The target is chaperone modulatory protein CbpM from Alphaproteobacteria.

Target sequence: MARTLAEVVATTEVAENDVVAWVEQRWVLPSEQDDQWLFDDADVARVSLIQELREDMDVNDDAMPVVLKLLDQVYGLRAALQEMQEAVQSLPEEHRQALQDRVQDVLRRHGQG

Starting antibody Fv (each chain numbered sequentially; binder residues are marked HC or LC, target residues are unmarked): VH: QVQLQESGPGLVKPSETLSLTCTVSGFSKPVKRIHWVRQAPGKGLEWLGVIRSSGKALYNTPFTSRLTISVDTSKNQFSLKLSSVTAADTAVYYCARYLPLETDHWGQGTLVTVSS VL: EIVLTQSPDFQSVTPKEKVTITCRASQSNYGDYHWYQQKPDQSPKLLIKHAFILESGIPSRFSGSGSGTDFTLTINSLEAEDAATYYCQQSFAGRLTFGQGTKLEIK

A model of the two together, with the target as the first chain:
Amino acid sequence: MARTLAEVVATTEVAENDVVAWVEQRWVLPSEQDDQWLFDDADVARVSLIQELREDMDVNDDAMPVVLKLLDQVYGLRAALQEMQEAVQSLPEEHRQALQDRVQDVLRRHGQG
Amino acid sequence: QVQLQESGPGLVKPSETLSLTCTVSGFSKPVKRIHWVRQAPGKGLEWLGVIRSSGKALYNTPFTSRLTISVDTSKNQFSLKLSSVTAADTAVYYCARYLPLETDHWGQGTLVTVSS
Amino acid sequence: EIVLTQSPDFQSVTPKEKVTITCRASQSNYGDYHWYQQKPDQSPKLLIKHAFILESGIPSRFSGSGSGTDFTLTINSLEAEDAATYYCQQSFAGRLTFGQGTKLEIK
Repeated sequence: MARTLAEVVATTEVAENDVVAWVEQRWVLPSEQDDQWLFDDADVARVSLIQELREDMDVNDDAMPVVLKLLDQVYGLRAALQEMQEAVQSLPEEHRQALQDRVQDVLRRHGQG
Repeated sequence: QVQLQESGPGLVKPSETLSLTCTVSGFSKPVKRIHWVRQAPGKGLEWLGVIRSSGKALYNTPFTSRLTISVDTSKNQFSLKLSSVTAADTAVYYCARYLPLETDHWGQGTLVTVSS
Repeated sequence: EIVLTQSPDFQSVTPKEKVTITCRASQSNYGDYHWYQQKPDQSPKLLIKHAFILESGIPSRFSGSGSGTDFTLTINSLEAEDAATYYCQQSFAGRLTFGQGTKLEIK
């Protein structure tokens, strides 16, 4: 579902000037058609995330690109782990259980940090 | 230790305004985002809304005309007001802290009964 | 407006059996998904965040999977203490949505 800038503002209640600034700084990368930005659901989620980082967690403008890059790496790793977990479902039950237990143990240890 | 505690009158008359306060402690920074969720007896969880650090609130659609959520960030105190209550508003009301990338925290909940 | 539909609404289960609870979203919107456990007279307790990451202190018999519109919670060997109501929950653009809940009872 693609949304215009006005629809993003209404959905997230993030100030229009802030969303514009974030696109110009390339913190959000909507598609562009006929000189109008179009935001998909992932773009809307990112606008909301940036607002939460800035307003609720006090991430400043200098740190924001670094934080967003690190988060992109984390989301990529999570997606890879989810793909591996799904592939493991085709294994025999005894092997599948052992691997799933080990993967969850690793995730639990690092999620405590 | 992190604590969220709901407080307010346990009994509210129909047509009056239900008022609740959520007091938050134990976080290293002032908490600026709180969700309100309720649960009618024997029913599921129903999200009411959220107040953000900007002071802006988002409300679940059925409640936009009756619900006000506010914050006093200097006191870490969050308020909910639900006007024109009926028996259908009888529920346990929870406040909860939910942020991306962090574990959530829920209050113990407070039962509010709307009695005619 | 997104609706989360859980299946089943209720299940009576023998200990040590595998239990699967599904959560289906009415549309895909890149929302973030979580699973909660709630025992009688208690606040909801986070079990699984981000669809598949176990919260600290949650036994490894619990697991989550899924993407897009279909998500599952699995309990591989049910224990008596797992009798509770389970909710899926989505967050998107600052808003939360809960599934209707799945009640598990022990035979």

All structures and effects on binding here are computed predictions, not measurements.

Round 1. For binding to the target, is HC K32N/P100R an upgrade or a downgrade?

Result: A large predicted downgrade. In the starting design, HC Lys32 in CDR-H1 forms a salt bridge with Asp58, and HC Pro100 in CDR-H3 rests against Glu52. Asparagine removes the bridging charge, while arginine replaces a rigid ring with a long, flexible chain. The variant cannot be placed reliably, and either change could be responsible.

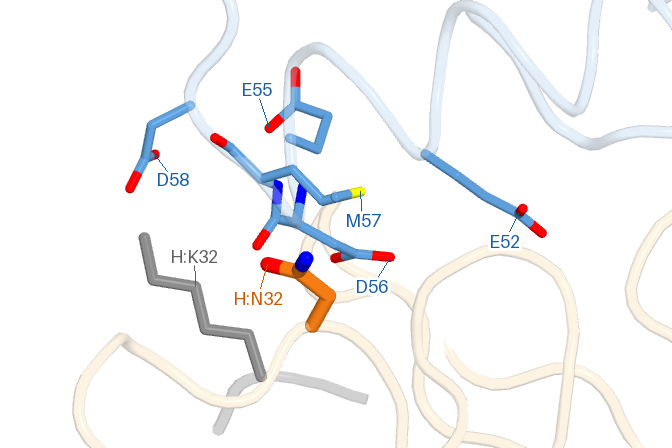
HC K32N overlaid on the earlier pose near Glu52, Asp56 and Asp58, with the old side chain gray, the new one orange and target residues blue. The close-ups each come from a single predicted structure, whose polar contacts are dashed; the text goes by what most predictions agree on, which may be fewer bonds.

Round 2. Rate HC P100R/LC F52L: helps, hurts, or neutral?

Result: Hurts badly, by prediction. LC Phe52 in CDR-L2 lies against Arg78, Leu81, Gln82 and Leu107. Leucine might cover that patch less well, but no dependable pose emerges, and its effect cannot be separated from that of HC Arg100.

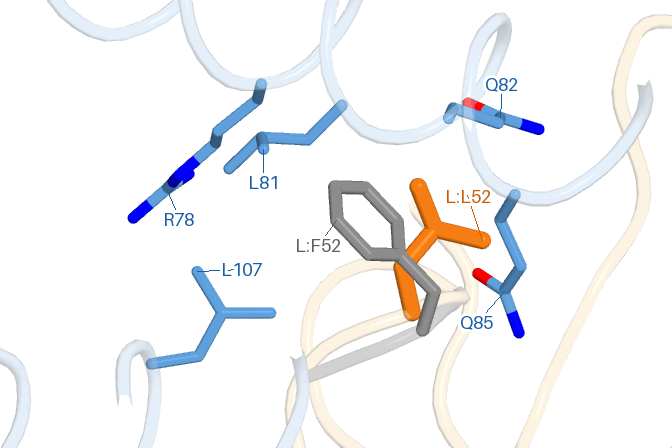
LC F52L overlaid on the earlier pose near Arg78, Leu81 and Gln82.

Round 3. True or false: HC A57T/LC G94S would boost affinity for the target.

Result: False; predicted affinity goes down. HC Ala57 in CDR-H2 only grazes Glu13, as LC Gly94 in CDR-L3 does Ser48 and Glu52. Added bulk or lost glycine flexibility may disturb these loops, though the variant's placement is uncertain.

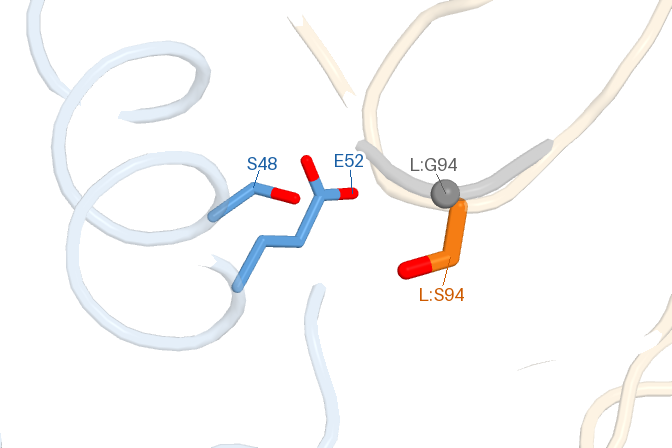
LC G94S overlaid on the earlier pose near Ser48 and Glu52.

Round 4. After HC S53H/LC L54Q, does the binder bind more or less avidly?

Result: Apparently neither; modelled binding looks unchanged. LC Gln54 in CDR-L2 hydrogen-bonds to Gln104 and Arg108, which leucine only brushed. In CDR-H2, however, HC His53 loses serine's faint touch on Glu55, and HC Arg52 loses its hydrogen bond to Gln51. Gains and losses may cancel, and the starting design remains the incumbent.

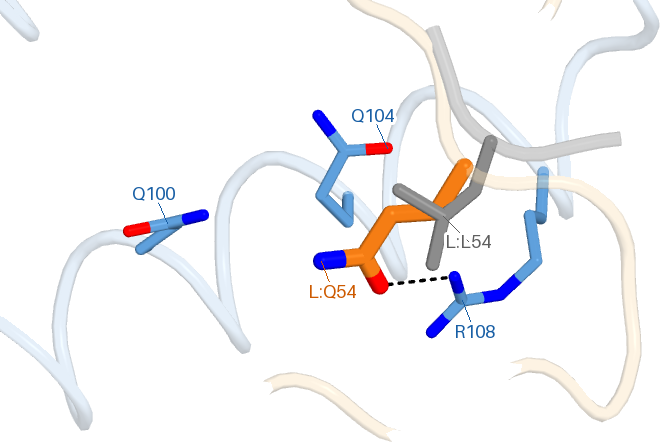
LC L54Q with Gln100, Gln104 and Arg108.

Round 5. How would you describe the impact of HC S53Y/LC F92V on binding?

Result: Most likely negative, as modelled. LC Phe92 in CDR-L3 covers a helical patch of Asp41, Val44 and Ala45. Valine may be too short to span it, or HC Tyr53 too bulky beside Glu55; there is no trustworthy pose to distinguish these explanations.

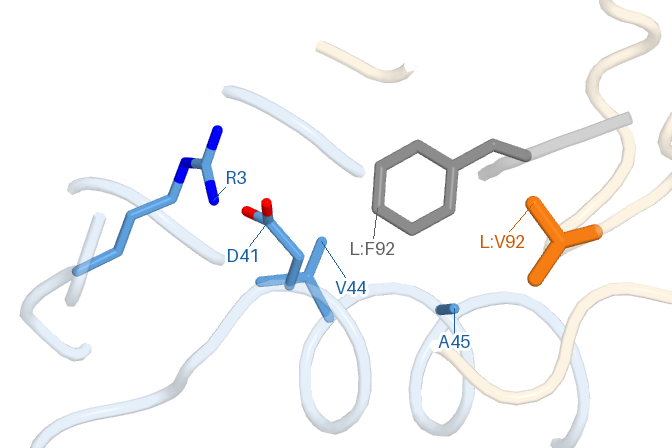
LC F92V with Asp41, Val44 and Ala45.

Round 6. Predict the outcome of LC F52R/G94E on complex formation.

Result: Complex formation is predicted to be strongly disfavoured. LC Arg52 would bring positive charge toward Arg78, and LC Glu94 negative charge toward Glu52. Repulsion is plausible at both sites, although the variant finds no convincing placement.

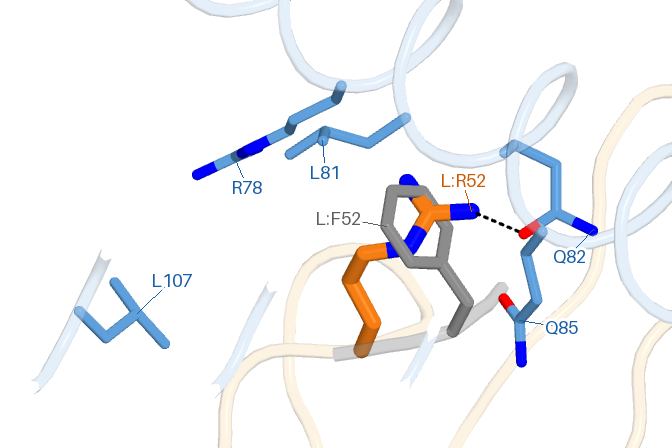
LC F52R with Arg78, Leu81 and Gln82.

Round 7. Is HC K29R/LC Y30G an upgrade or a downgrade for binding?

Result: A predicted upgrade. HC Lys29 in CDR-H1 hardly reaches Met57, whereas arginine forms a salt bridge with Asp58 and a hydrogen bond to the Asp56 backbone. Its charged, hydrogen-donating tip seems suited to this acidic stretch. In CDR-L1, glycine gives up tyrosine's packing against Asp41 and Ala42. LC Lys18 also no longer sits near the like-charged Arg96. Both substitutions enter the incumbent.

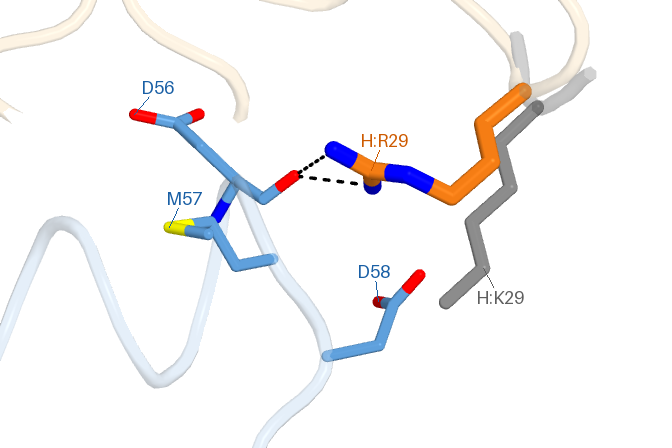
HC K29R with Asp56, Met57 and Asp58.

Round 8. Rate HC T103G/LC N29D: helps, hurts, or neutral?

Result: Predicted to hurt severely. LC Asn29 skims Asp41, so aspartate there could be repelled. HC Thr103 has no lasting target contact, but glycine might loosen CDR-H3. Without a reliable pose, both ideas remain tentative.

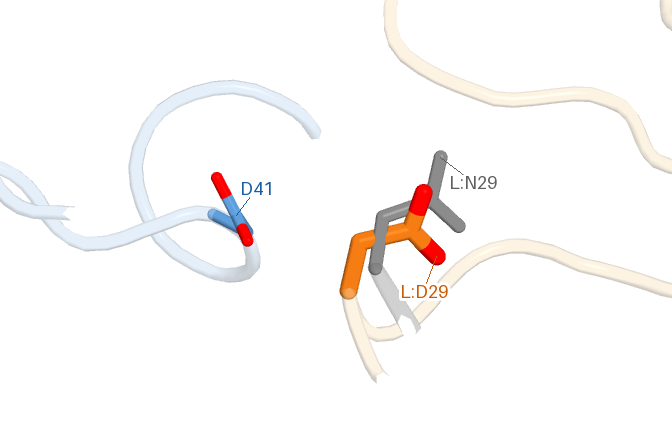
LC N29D with Asp41.

Round 9. True or false: HC P100K/LC A51T would boost affinity.

Result: True, predicted affinity goes up. Where proline leaned on Glu52, HC Lys100 hydrogen-bonds to it through the backbone and lies against Leu49. Replacing proline frees a backbone NH, which may help, but arginine offered that too in the poorer variants of rounds 1 and 2, so side chain or context probably matters. LC Thr51, like alanine, only grazes Gln82. Both substitutions are kept.

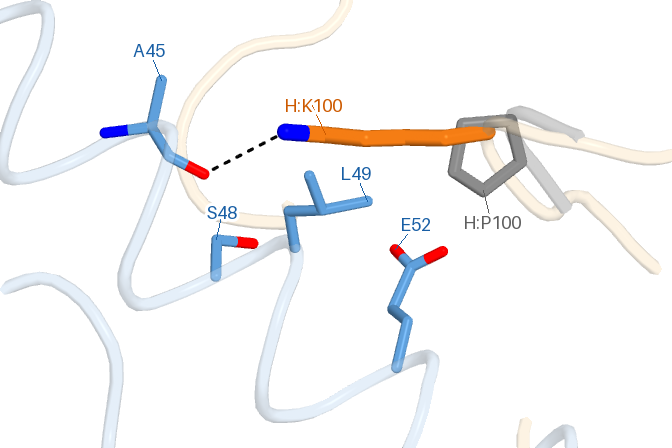
HC P100K with Leu49 and Glu52.

Round 10. After HC R29L/LC F52Y, does the binder bind more or less avidly?

Result: Far less avidly, the prediction suggests. HC Leu29 loses arginine's now marginal contact with Asp58. LC Tyr52 merely brushes Gln82, where phenylalanine pressed against both it and Arg78. CDR-H3 also loses contacts with Glu52, Asp56 and Leu71, suggesting a disturbance beyond the substituted sites.

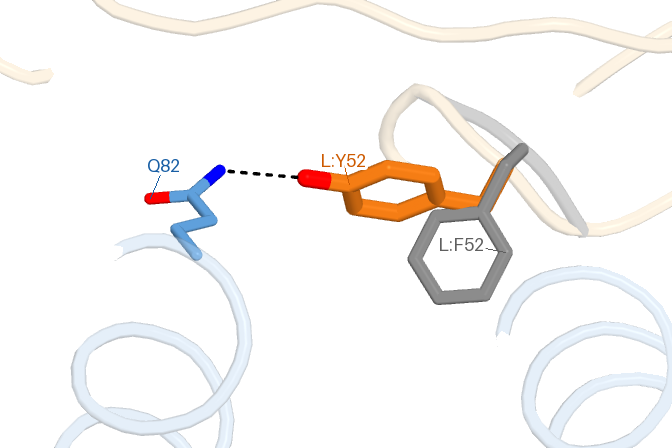
LC F52Y near Gln82, with the old binder overlaid on the new pose.

Round 11. How would you describe the impact of HC K56I/LC L54S on binding?

Result: Most likely negligible, as computed. HC Ile56 in CDR-H2 settles against Glu13, which lysine scarcely reached, but covering this polar loop residue seems to add little. LC position 54 makes no consistent contact before or after. The incumbent stays.

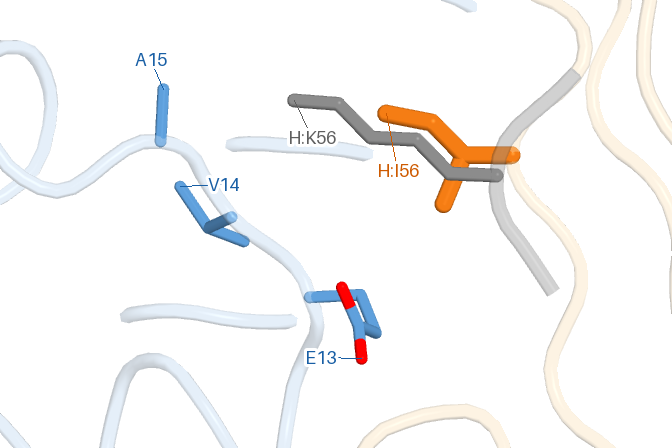
HC K56I with Glu13, Val14 and Ala15.

Round 12. Predict the outcome of HC R52L/LC N29Q on complex formation.

Result: Complex formation is predicted to be favoured. HC Arg52 hydrogen-bonds to Gln51 and the Glu13 backbone and pairs with Glu55; leucine makes only glancing contacts. Elsewhere, HC Lys32 loses its Asp58 salt bridge, but HC Arg33 gains one to Glu52, HC Ser53 packs against Glu55, and the LC Gly94 backbone bonds to Ser48. The smaller residue may let neighbouring loops seat better. LC Gln29, like asparagine, just skims Asp41, yet could contribute. Both substitutions carry forward.

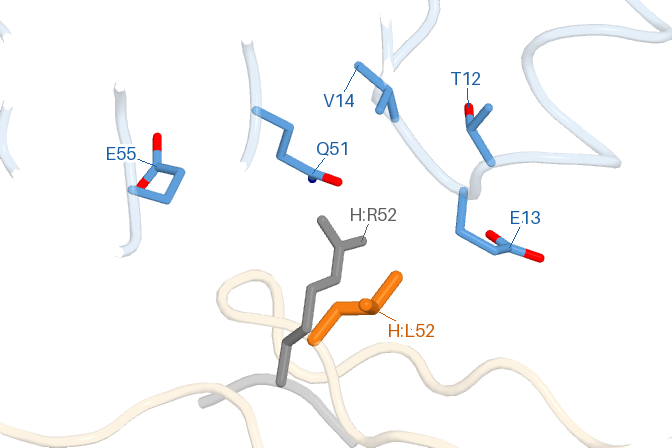
HC R52L with Glu13, Gln51 and Glu55.

Round 13. Is HC S53T/L101A an upgrade or a downgrade for binding?

Result: A steep predicted downgrade. HC Leu101 in CDR-H3 nestles against Met57 and Leu71, and alanine reaches neither. The bridge from HC Arg33 to Glu52 also goes. HC Thr53 hydrogen-bonds to Glu55 instead of Asp56, but new polar contacts apparently cannot offset the losses.

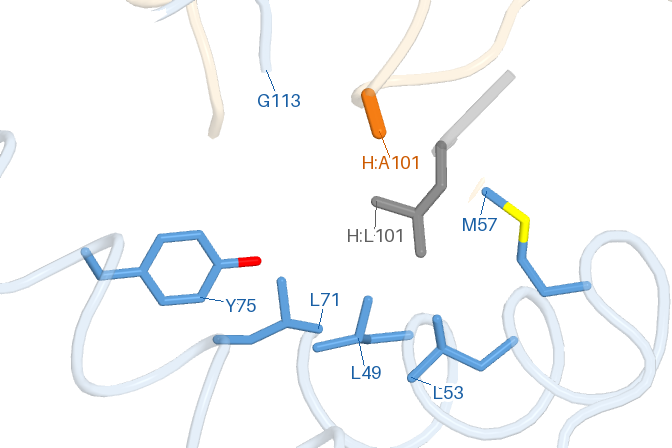
HC L101A with Leu49, Leu53, Met57 and Leu71.

Round 14. Rate LC F52L/A93F: helps, hurts, or neutral?

Result: Expected to hurt greatly. LC Phe93 in CDR-L3 turns alanine's light contacts into packing against Thr12, Val14, Val44, Val47 and Ser48. However, the binder shifts, HC Arg33 loses its packing against Glu52 and Asp56 and its Glu52 bridge, and LC Leu52 retains only a faint touch on Gln82. The new patch may come at the expense of established ones.

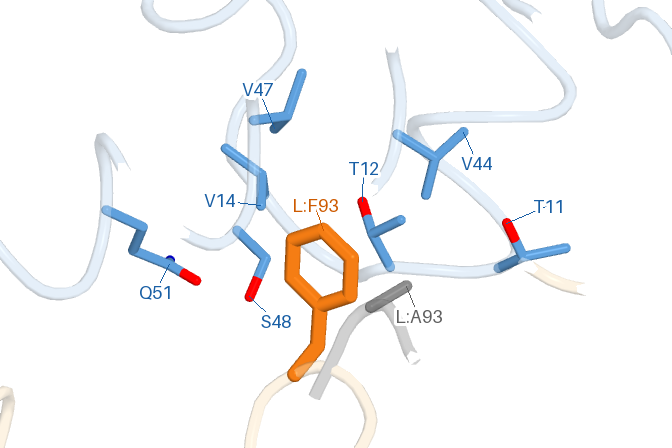
LC A93F with Thr12, Val14, Val44, Val47 and Ser48.

Round 15. True or false: HC R29G/LC F92I would boost affinity.

Result: False; predicted affinity falls sharply. Glycine cannot keep the salt bridge from HC Arg29 to Asp58, and branched isoleucine may fit Asp41, Val44 and Ala45 less well than a flat ring. The variant's own contacts are unresolved.

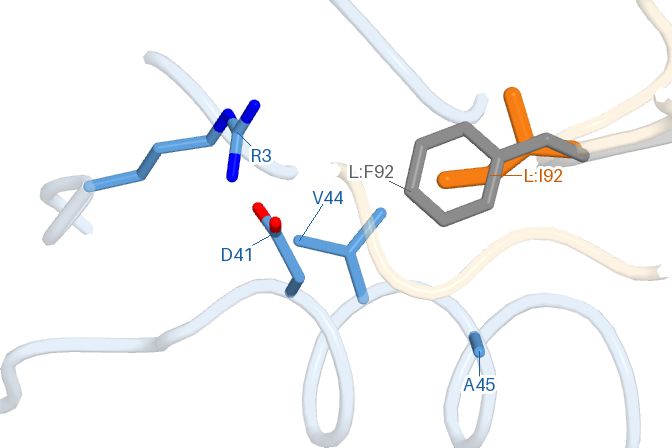
LC F92I with Asp41, Val44 and Ala45.

Round 16. After HC R97H/LC F52Q, does the binder bind more or less avidly?

Result: Apparently neither; computed binding stays about level. HC His97 in CDR-H3 drops a slight contact with Asp56. LC Gln52 gives up phenylalanine's packing and only grazes Arg78 and Gln85, so the ring appears dispensable here. New packing of HC Leu99 against Glu52 and HC Leu101 against Leu49 may compensate. Neither substitution is kept.

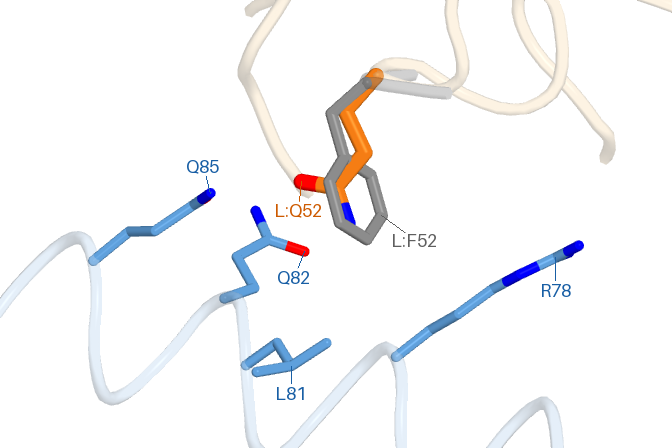
LC F52Q with Arg78, Leu81, Gln82 and Gln85.

Round 17. How would you describe the impact of HC R97P/L101F on binding?

Result: Most likely negative, by prediction. HC Phe101 keeps Met57 but loses Leu71, and HC Pro97 makes no stable contact. HC Leu99 loses its packing against Asp56, and HC Lys100 its backbone bond to Glu52. Either proline's rigidity or the bulkier ring may reshape CDR-H3.

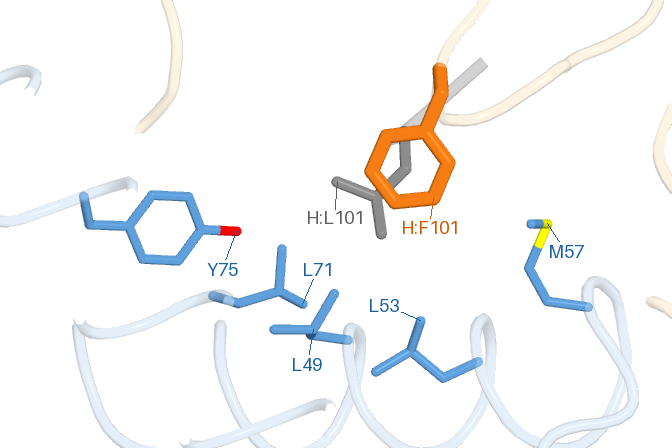
HC L101F with Leu49, Met57 and Leu71.

The best design overall is the round 12 variant, carrying HC K29R/R52L/P100K and LC N29Q/Y30G/A51T. It ranks far above the start in predicted binding, with a confidently modelled interface.

Final sequence: VH: QVQLQESGPGLVKPSETLSLTCTVSGFSRPVKRIHWVRQAPGKGLEWLGVILSSGKALYNTPFTSRLTISVDTSKNQFSLKLSSVTAADTAVYYCARYLKLETDHWGQGTLVTVSS VL: EIVLTQSPDFQSVTPKEKVTITCRASQSQGGDYHWYQQKPDQSPKLLIKHTFILESGIPSRFSGSGSGTDFTLTINSLEAEDAATYYCQQSFAGRLTFGQGTKLEIK

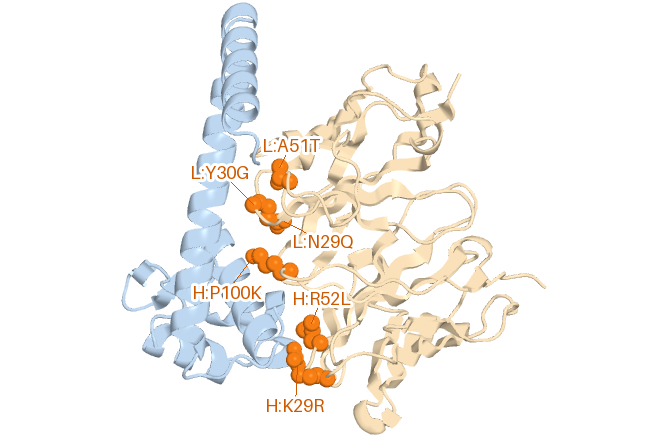
The final complex, with the target pale blue, the binder pale orange and side chains that differ from the start as orange spheres.

The predictions favour a binder that meets the target's acidic stretch with well-placed positive charges: HC Arg33 at Glu52 and Asp56, and HC Arg29 at Asp58. A small polar HC Ser53 and the backbone of HC Lys100 add hydrogen bonds. Charge is not needed everywhere, since the best design has leucine at HC position 52.

For packing, they favour leucine at HC position 101 against Met57 and Leu71, and phenylalanine at LC position 92 against Asp41, Val44 and Ala45. LC Phe52 covers Arg78, Leu81 and Gln82, although glutamine is tolerated in one pairing.

Because substitutions come in pairs, individual preferences are inferences. With that caveat, the predictions argue against acidic residues facing Asp41 or Glu52, shrinking LC Phe92, resizing HC Leu101, removing HC Arg29, and adding bulk that gains local contacts while dislodging HC Arg33 or CDR-H3.